# A nanobody against a Bacillota sensor domain

A glutamate in a helical stretch of the target stood out in this site, with two nanobody loops converging on it. The target was a ligand-binding sensor domain-containing protein from Bacillota, possibly just one domain of it.

Target sequence: MTKVTVVKQPLEDLNKVKLVDIIDVKFLQTFQDNFAEAVGVASIAVDIEGKPVTNPSNFTIFCMTHTRESKVGNKRCMECDSKGGEESARTGKPAIYDCHAGLVDFAAPIILEGKQIGTMLGGQVLTSSPDEGKFRQIAQDIGVNPDEYMKSLSEIKQVPRKSVEAAAHVLYLVANTLSKM

Starting nanobody: QVQLQESGGGLVQAGGSLRLSCAASGRTFSDYAIGWFRQAPGKEREFVAAISSRGGRTYDADSVKGRFAISRDNAKNTVYLQMNSLKPEDTAVYYCAAGVFIHYARDENLYPYWGQGTQVTVSS

Structure prediction before any mutation:
């Protein structure tokens, strides 16, 4: 007896599929803006390499103007965003972690047919008082003026860990829903 | 929300110079990187030059390197594009755009705010 079912899309073709090819970026942007506003966190969606797909929602000066304008800082942000998505994909739970610049972020993957094609992120908050020496060292490592970096840190919200966990789960549910579409 | 307005376009002879201005109204212009793009009739929009939010980093397209210089004055909420040694192929509508990802300066899709454009015409 012959089975008629044929797999029509080999995995190699999926390696070329970009998030923007299958998800309505306008829809993603609208959700992201409202999520960021309602929860009071920053948010962005990125591709598998950590390159932005959406425009940032509720980004802080600390991340937007200082960290991500540094060439080293931007590279590390991309790596953190990508690793966050990979961790969440591996565990089947939202990833909650400290980024390279010492803020708390969370991530959820967007997956097409078992392959991660992007990541939804939120955060740019603190869950405890910042250690000034730590952040000054980070500024030096990425080539940013430490005094300006510390000044921008004053804008960062300090929120309860449980609030971050709740926000991360909401983001994960939305990312999982987008993945099944 | 940032609103951008270009000015300084016009008609100039080949070899001449123009200075375009991109003035911002509204919020904190100094938080944005600014890019210049241009579109000739029947062609796709192309990257020209960009400057970081604090002015410490600039990028230019190879076609304008050494001839165009981008600068900014954050106290006046204005970015300038100095265009020297103009050629007929520089004829286009020039747009300024504001975004936050200077390291992706060439990707027009990462600029959420755009001006309406100013015409530059370079005659032979």
């Amino acid at each position: 007896m012959t089975k008629v079912t044929v797999v029509k899309q080999p995995l190699e073709d999926l390696n070329k599929v970009k998030l923007v090819d299958i998800i309505d970026v306008k829809f993603l942007q609208t959700f992201q803006d409202n999520f960021a506003e309602a929860v009071g966190v920053a948010s962005i969606a990125v591709d598998i390499e950590g390159k932005p797909v959406t425009n940032p929602s509720n980004f802080t000066i600390f991340c937007m103007t200082h960290t991500r304008e540094s060439k080293v800082g931007n590279k590390r942000c991309m790596e953190c965003d990508s690793k966050g998505g990979e961790e969440s994909a591996r565990t089947g739970k939202p990833a909650i972690y400290d980024c390279h610049a010492g803020l708390v972020d969370f991530a959820a993957p967007i997956i097409l047919e078992g392959k991660q094609i992007g990541t939804m992120l939120g955060g740019q908050v603190l869950t405890s008082s910042p250690d000034e020496g730590k952040f000054r060292q980070i500024a030096q490592d990425i080539g940013v003026n430490p005094d300006e970096y510390m000044k921008s840190l004053s804008e960062i919200k300090q929120v309860p860990r449980k609030s971050v966990e709740a926000a991360a789960h909401v983001l994960y549910l939305v990312a999982n829903t987008l993945s099944k579409m | 929300q940032v609103q951008l307005q270009e000015s300084g376009g016009g008609l100039v002879q080949a070899g001449g110079s123009l200075r375009l201005s991109c003035a911002a109204s509204g919020r904190t212009f100094s938080d944005y990187a600014i890019g210049w793009f241009r579109q000739a009739p029947g062609k796709e929009r192309e990257f020209v030059a960009a400057i970081s939010s604090r002015g410490g980093r600039t990028y230019d397209a190879d076609s304008v390197k050494g001839r165009f210089a981008i600068s900014r004055d954050n106290a006046k909420n204005t970015v300038y594009l100095q265009m020297n040694s103009l050629k007929p192929e520089d004829t286009a509508v020039y747009y300024c755009a504001a975004g936050v990802f200077i390291h992706y300066a060439r990707d027009e899709n990462l600029y959420p705010y755009w001006g309406q454009g100013t015409q530059v015409t370079v005659s032979s």

All structures and outcomes here were computed, and none was measured experimentally. Numbering runs sequentially along each chain, without an antibody scheme.

That glutamate, Glu69, met the binder's CDR2 and CDR3. CDR3 also covered the target's loop from Lys51 to Pro56 and two helical methionines, Met64 and Met78. Each trial made two binder substitutions in the reference, meaning the best design so far.

## Trial 1: leucine in place of Ser52, lysine in place of Ser53

In CDR2, Ser52 grazed the target's Glu69, while Ser53 hydrogen-bonded to it through both side chain and backbone. Carrying leucine and lysine here, the nanobody was predicted to bind far more weakly. No reliable pose emerged. Two bulky side chains may have crowded the glutamate, despite lysine's complementary charge.

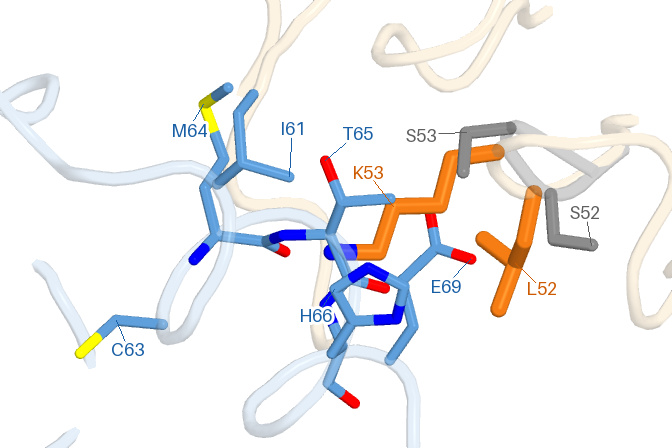
Leu52 and Lys53 laid onto the earlier pose near the target's Met64, Thr65 and Glu69, with old side chains gray, new ones orange and target residues blue. Only one of the repeated predictions is pictured each time, with dashes for its possible hydrogen bonds; the text goes by what most predictions agree on, which may be fewer bonds.

## Trial 2: phenylalanine in place of Tyr104, glutamine in place of Leu110

In CDR3, Tyr104 lay against the target's Lys51, Pro52 and Met78, and Leu110 shared that proline. The pair seemed to hurt predicted binding, and the complex could not be placed confidently. Either the missing hydroxyl or a polar amide beside the proline could have been responsible.

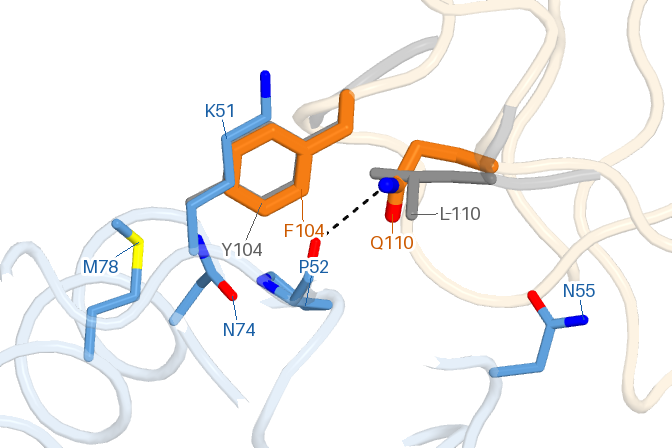
Phe104 and Gln110 with the target's Lys51, Pro52 and Met78.

## Trial 3: glycine in place of Arg57, isoleucine in place of Val100

Arg57 of CDR2 brushed the target's Glu69 and Lys71, and Val100 of CDR3 rested on its Pro56 and Met64. For predicted binding, these substitutions were detrimental. The pose was uncertain, so contacts offered no explanation, though glycine may have loosened CDR2.

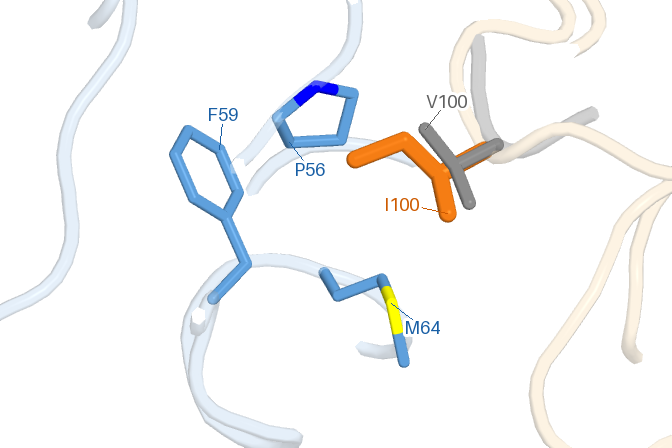
Ile100 with the target's Pro56, Phe59 and Met64.

## Trial 4: histidine in place of Phe101, tyrosine in place of His103

Phe101 of CDR3 sat against the target's Ile44, Pro52 and Pro56. His103 hydrogen-bonded to the target backbone at Arg68 and Glu69 and lay along Glu69, Lys71 and Asn74. The variant was expected to be a much weaker binder and had no dependable pose. A polar imidazole plausibly suited the hydrophobic surroundings of position 101 poorly.

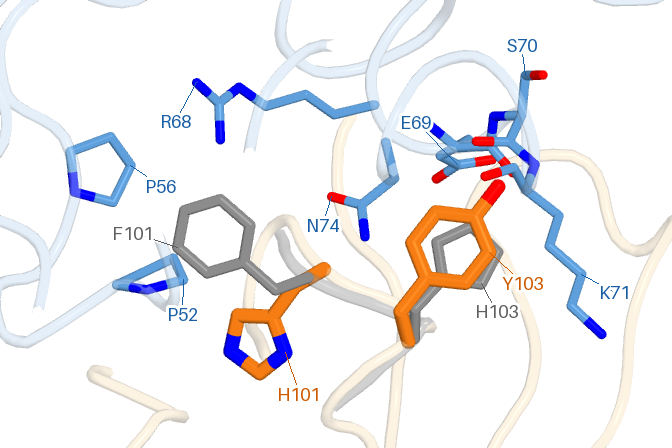
His101 and Tyr103 laid onto the earlier pose by the target's Pro52, Pro56, Glu69 and Lys71.

## Trial 5: lysine in place of Arg57, isoleucine in place of His103

Arg57 lay at the fringe of the interface, whereas His103 bonded to the target's main chain. The changes appeared to hurt modelled binding badly, leaving no convincing pose. Isoleucine has neither a flat ring nor a hydrogen-bonding side chain, which probably mattered more than exchanging one cation for another.

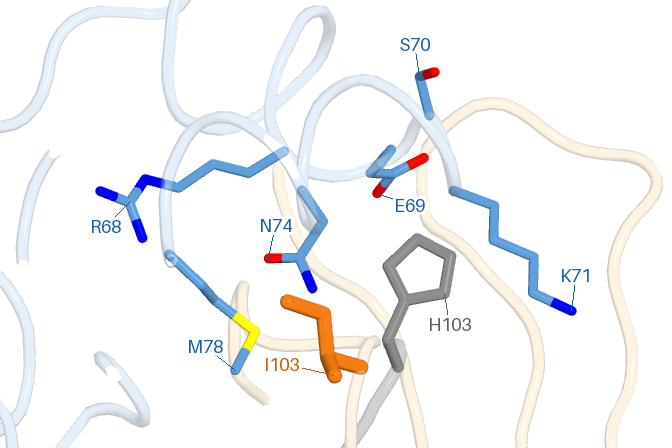
Ile103 laid onto the earlier pose by the target's Arg68, Glu69, Lys71 and Asn74.

## Trial 6: asparagine in place of Asp31, phenylalanine in place of Val100

Asp31 of CDR1 and Val100 both touched the target's Met64, and the valine also met Pro56. The pair was computed to benefit binding and became the reference. Phe100 kept both partners and reached the target's Asn55, while Asn31 only skimmed Ile61 and Met64. The binder's Leu110 eased off the target's Pro52. The ring likely covered the proline and methionine more fully, although removing a charge beside Met64 may also have helped.

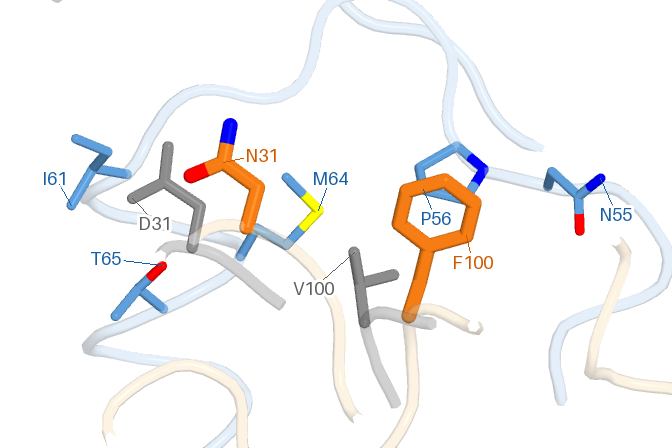
Asn31 and Phe100 with the target's Asn55, Pro56, Ile61 and Met64.

## Trial 7: leucine in place of Asn31, valine in place of Tyr104

Asn31 lightly touched the target's Ile61 and Met64, and Tyr104 spanned its Lys51, Pro52 and Met78. With these substitutions, predicted binding was far weaker. Val104 retained only Lys51, and Leu31 merely grazed Thr65. The binder's Arg54 and His103 also lost contact with the target's Thr65 and Lys71, respectively. Valine was probably too short to bridge the ring's three partners.

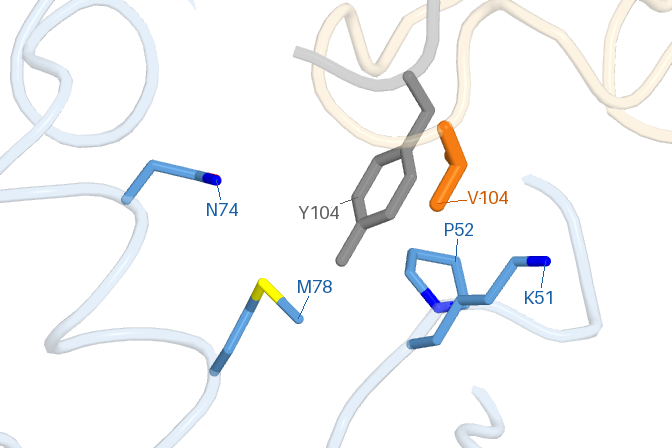
Val104 with the target's Lys51, Pro52 and Met78.

## Trial 8: glycine in place of Ser53, lysine in place of Tyr104

Ser53 held the target's Glu69, and Tyr104 covered Lys51, Pro52 and Met78. This combination seemed very harmful to predicted binding, and no trustworthy pose was found. Glycine removed a hydrogen-bonding hydroxyl, while lysine would have put positive charge beside the target's Lys51. Either could have been costly.

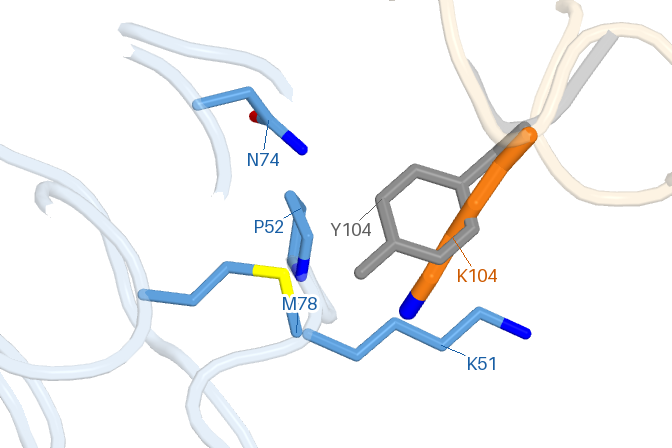
Lys104 laid onto the earlier pose by the target's Lys51, Pro52 and Met78.

## Trial 9: leucine in place of Arg54, valine in place of Leu110

Arg54 of CDR2 leaned on the target's Thr65, and Leu110 now only brushed Lys51 and Pro52. The substitutions were detrimental to computed binding. Leu54 still met Thr65, and Val110 kept just a glancing contact with Lys51. Such small shifts explained little, though losing arginine's charge or leucine's reach may have counted.

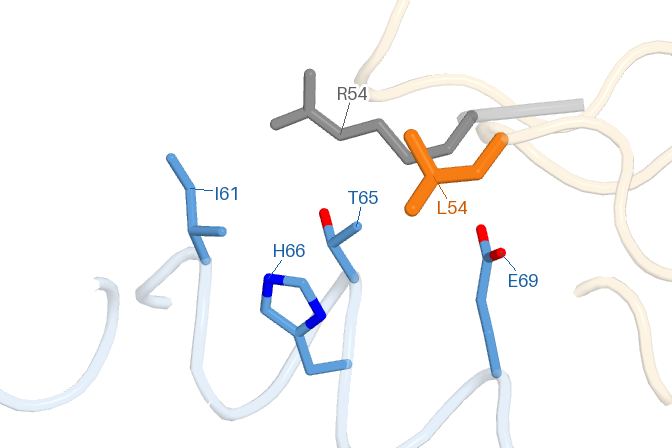
Leu54 with the target's Thr65, His66 and Glu69.

## Trial 10: methionine in place of Ile34, valine in place of Phe100

Ile34 of CDR1 had no steady target contact, while Phe100 covered the target's Asn55, Pro56 and Met64. This variant was predicted to bind more weakly. Val100 gave up Asn55, Met34 found no partner, and the binder's Arg54 left Thr65. That supported the ring's role in trial 6, although methionine could have disturbed the nanobody internally.

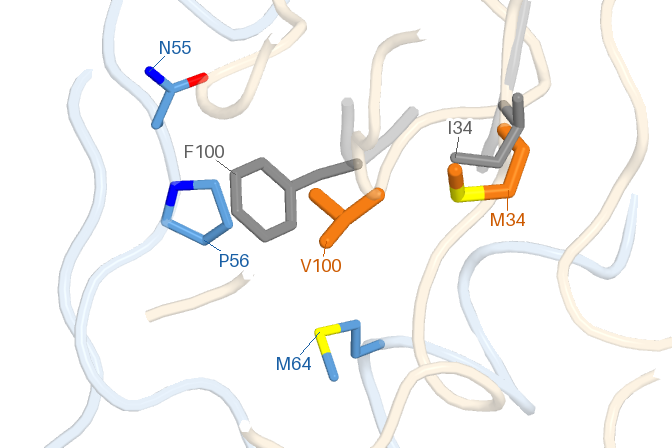
Val100 and Met34, with the target's Asn55, Pro56 and Met64.

## Trial 11: tyrosine in place of His103, histidine in place of Asn109

His103 bonded to the target backbone at Arg68 and Glu69, while Asn109 of CDR3 had no lasting partner. The pair seemed to help predicted binding and was carried forward.

Tyr103 bonded to the backbone at Glu69 and Lys71, adding Ser70 to the residues it lay against. His109 brushed the target's Pro52, Val53 and Asn55, and Leu110 regained that proline. The binder's Arg54 lost its Thr65 contact, and Arg57 a bond to the Glu69 backbone. The longer polar ring may have fitted this stretch better. It also pointed to His101 as the likelier problem in trial 4, though the backgrounds differed.

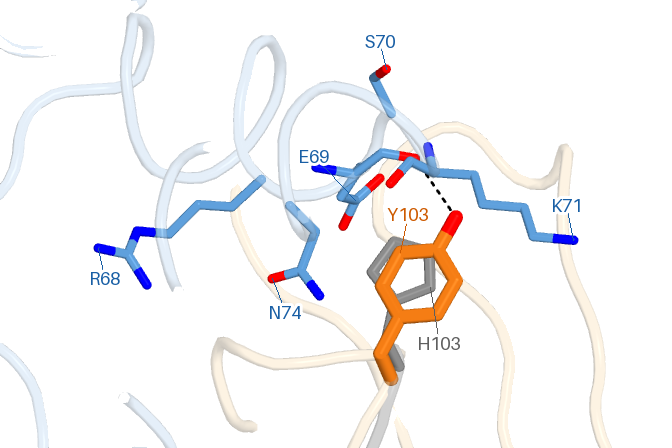
Tyr103 with the target's Glu69, Ser70, Lys71 and Asn74.

## Trial 12: glutamate in place of Ser52, lysine in place of Ser53

Both serines still faced the target's Glu69, with Ser53 supplying the hydrogen bonds. For modelled binding, the changes were unfavorable. Lys53 touched Glu69 without those bonds, and Glu52 brought a like charge close to it. These costs apparently outweighed new CDR3 contacts with the target's Val53, Met64 and Asn74.

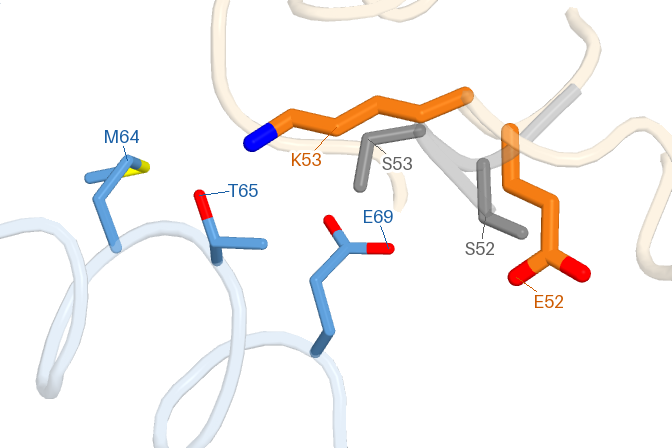
Glu52 and Lys53 with the target's Met64, Thr65 and Glu69.

## Trial 13: lysine in place of Phe100, asparagine in place of Tyr111

Phe100 rested on the target's Pro56 and Met64, and Tyr111 of CDR3 just reached Asn55. The resulting nanobody was expected to bind much more weakly. Both new residues kept those partners, and the binder's Phe101 even gained Met64, so the contacts did not explain the drop. Charge on a nonpolar patch, or lost support for CDR3 from the tyrosine, might have.

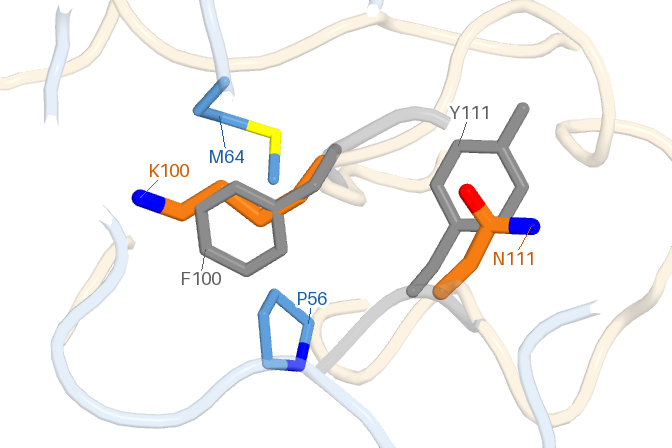
Lys100 and Asn111, with the target's Pro56 and Met64.

## Trial 14: lysine in place of Ser52, valine in place of Leu110

Ser52 skimmed the target's Glu69, and Leu110 lay on its Pro52. Together the substitutions appeared to impair computed binding. Lys52 settled against Glu69 and hydrogen-bonded to its backbone, but Val110 lost steady contact altogether. As in trial 9, valine may have been too short.

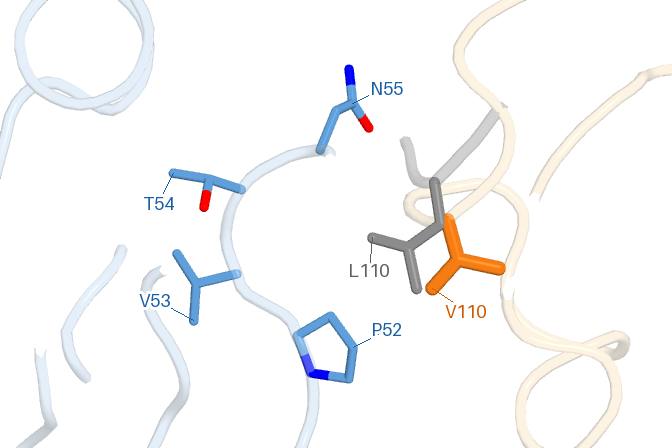
Val110 with the target's Pro52, Val53 and Asn55.

## Trial 15: tyrosine in place of Arg54, asparagine in place of Tyr111

In this reference, Arg54 formed a salt bridge with the target's Glu148, while Tyr111 grazed Asn55. The pair was strongly detrimental to predicted binding, and the pose was unresolved. Tyrosine could not replace the ion pair, but that bridge came and went among designs. Asn111, shared with trial 13, was at least as suspect.

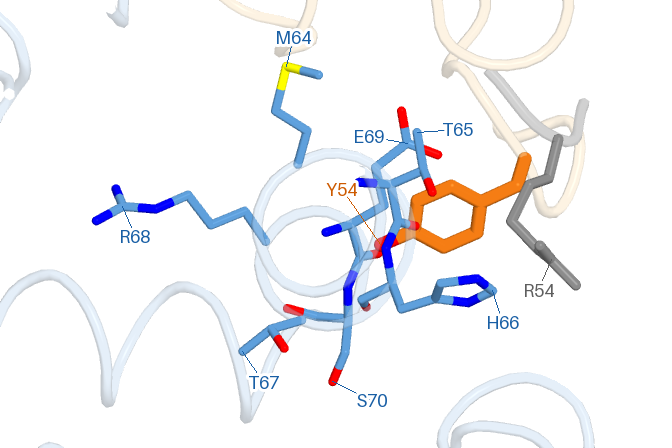
Tyr54 laid onto the earlier pose by the target's Thr65, His66 and Glu69.

## Trial 16: glycine in place of Ser52, aspartate in place of Ser53

Ser52 lay beside the target's Glu69, and Ser53 bonded to it. Carrying these changes, the nanobody was modelled as a far weaker binder. Gly52 still grazed Glu69. Asp53 kept the backbone bond and gained a bond to the target's Thr65, which Arg54 also touched again. However, two carboxylates now sat close together, and their repulsion probably dominated.

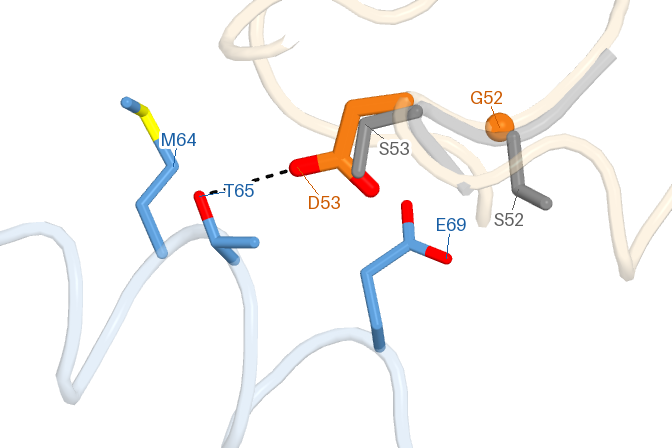
Gly52 and Asp53 with the target's Thr65 and Glu69.

## Trial 17: lysine in place of Phe100, glutamate in place of His109

Phe100 covered the target's Pro56 and Met64, and His109 skirted its Pro52, Val53 and Asn55. The substitutions seemed to damage predicted binding severely, and no credible pose remained. Both put charge against uncharged surface, and the recurrence of Lys100 strengthened the case against it.

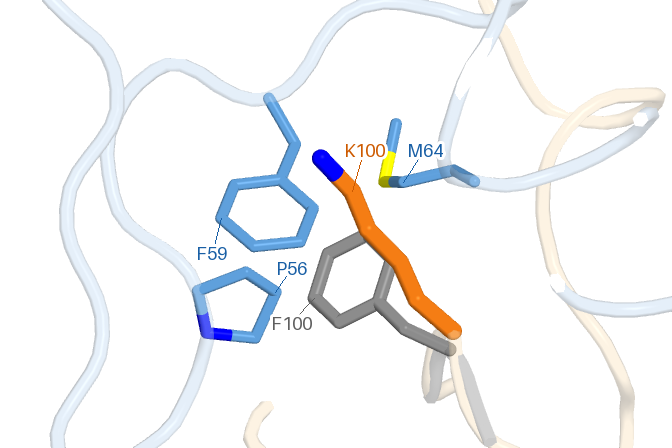
Lys100 laid onto the earlier pose by the target's Pro56, Phe59 and Met64.

## Trial 18: proline in place of Ser52, phenylalanine in place of Tyr104

Ser52 had only a light contact with the target's Glu69, and Tyr104 lay across Lys51, Pro52 and Met78. For predicted binding, the pair was beneficial, and it became the reference. Both new residues kept the same partners, leaving the gain unexplained by contacts. Proline may have stiffened CDR2. The hydroxyl at 104 looked dispensable, making Gln110 the likelier culprit in trial 2.

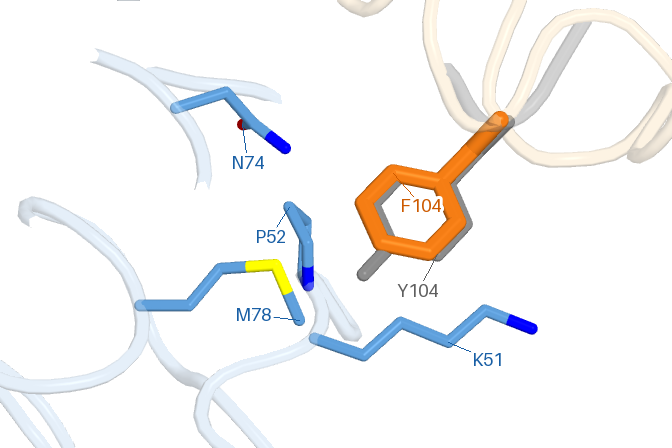
Phe104 with the target's Lys51, Pro52 and Met78.

## The final design

The best design came from trial 18 and carried Asn31, Pro52, Phe100, Tyr103, Phe104 and His109. It had a confidently modelled interface and was predicted to bind far better than the start.

Final nanobody: QVQLQESGGGLVQAGGSLRLSCAASGRTFSNYAIGWFRQAPGKEREFVAAIPSRGGRTYDADSVKGRFAISRDNAKNTVYLQMNSLKPEDTAVYYCAAGFFIYFARDEHLYPYWGQGTQVTVSS

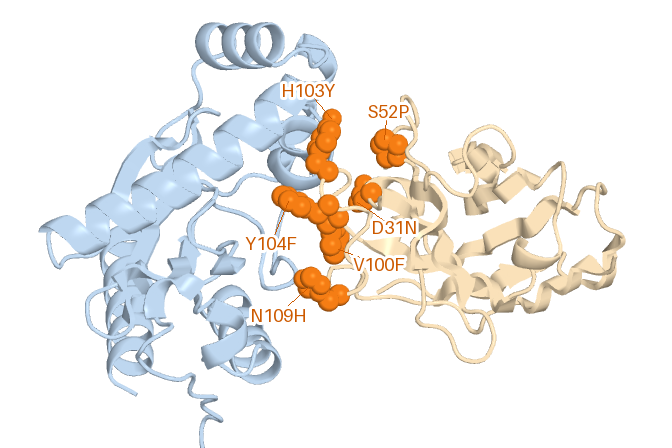
The final complex, target pale blue and binder pale orange, with side chains that differ from the start as orange spheres.

## What this target wants

Because substitutions came in pairs, preferences at single positions remain inferences. The predictions favored an aromatic CDR3: Phe100 on the target's Pro56 and Met64, Phe101 on Ile44 and both loop prolines, and Phe104 across Lys51, Pro52 and Met78. At 103 they favored a ring able to hydrogen-bond to the target backbone near Glu69, with tyrosine in the best design.

Facing Glu69, they favored a small hydroxyl at binder position 53 and a compact, uncharged residue at 52, serine or proline. Leu110 appeared to supply useful reach, and Arg54 and Tyr111 were worth retaining. The binder's Ile102 against Glu69, Pro112 against Asn55 and Asp107 paired with Lys51 were present at both start and finish but never tested.

The predictions disfavored acids or long side chains at binder positions 52 and 53, lysine or valine in place of the rings at 100 and 104, histidine at 101, and shorter or polar replacements for Leu110.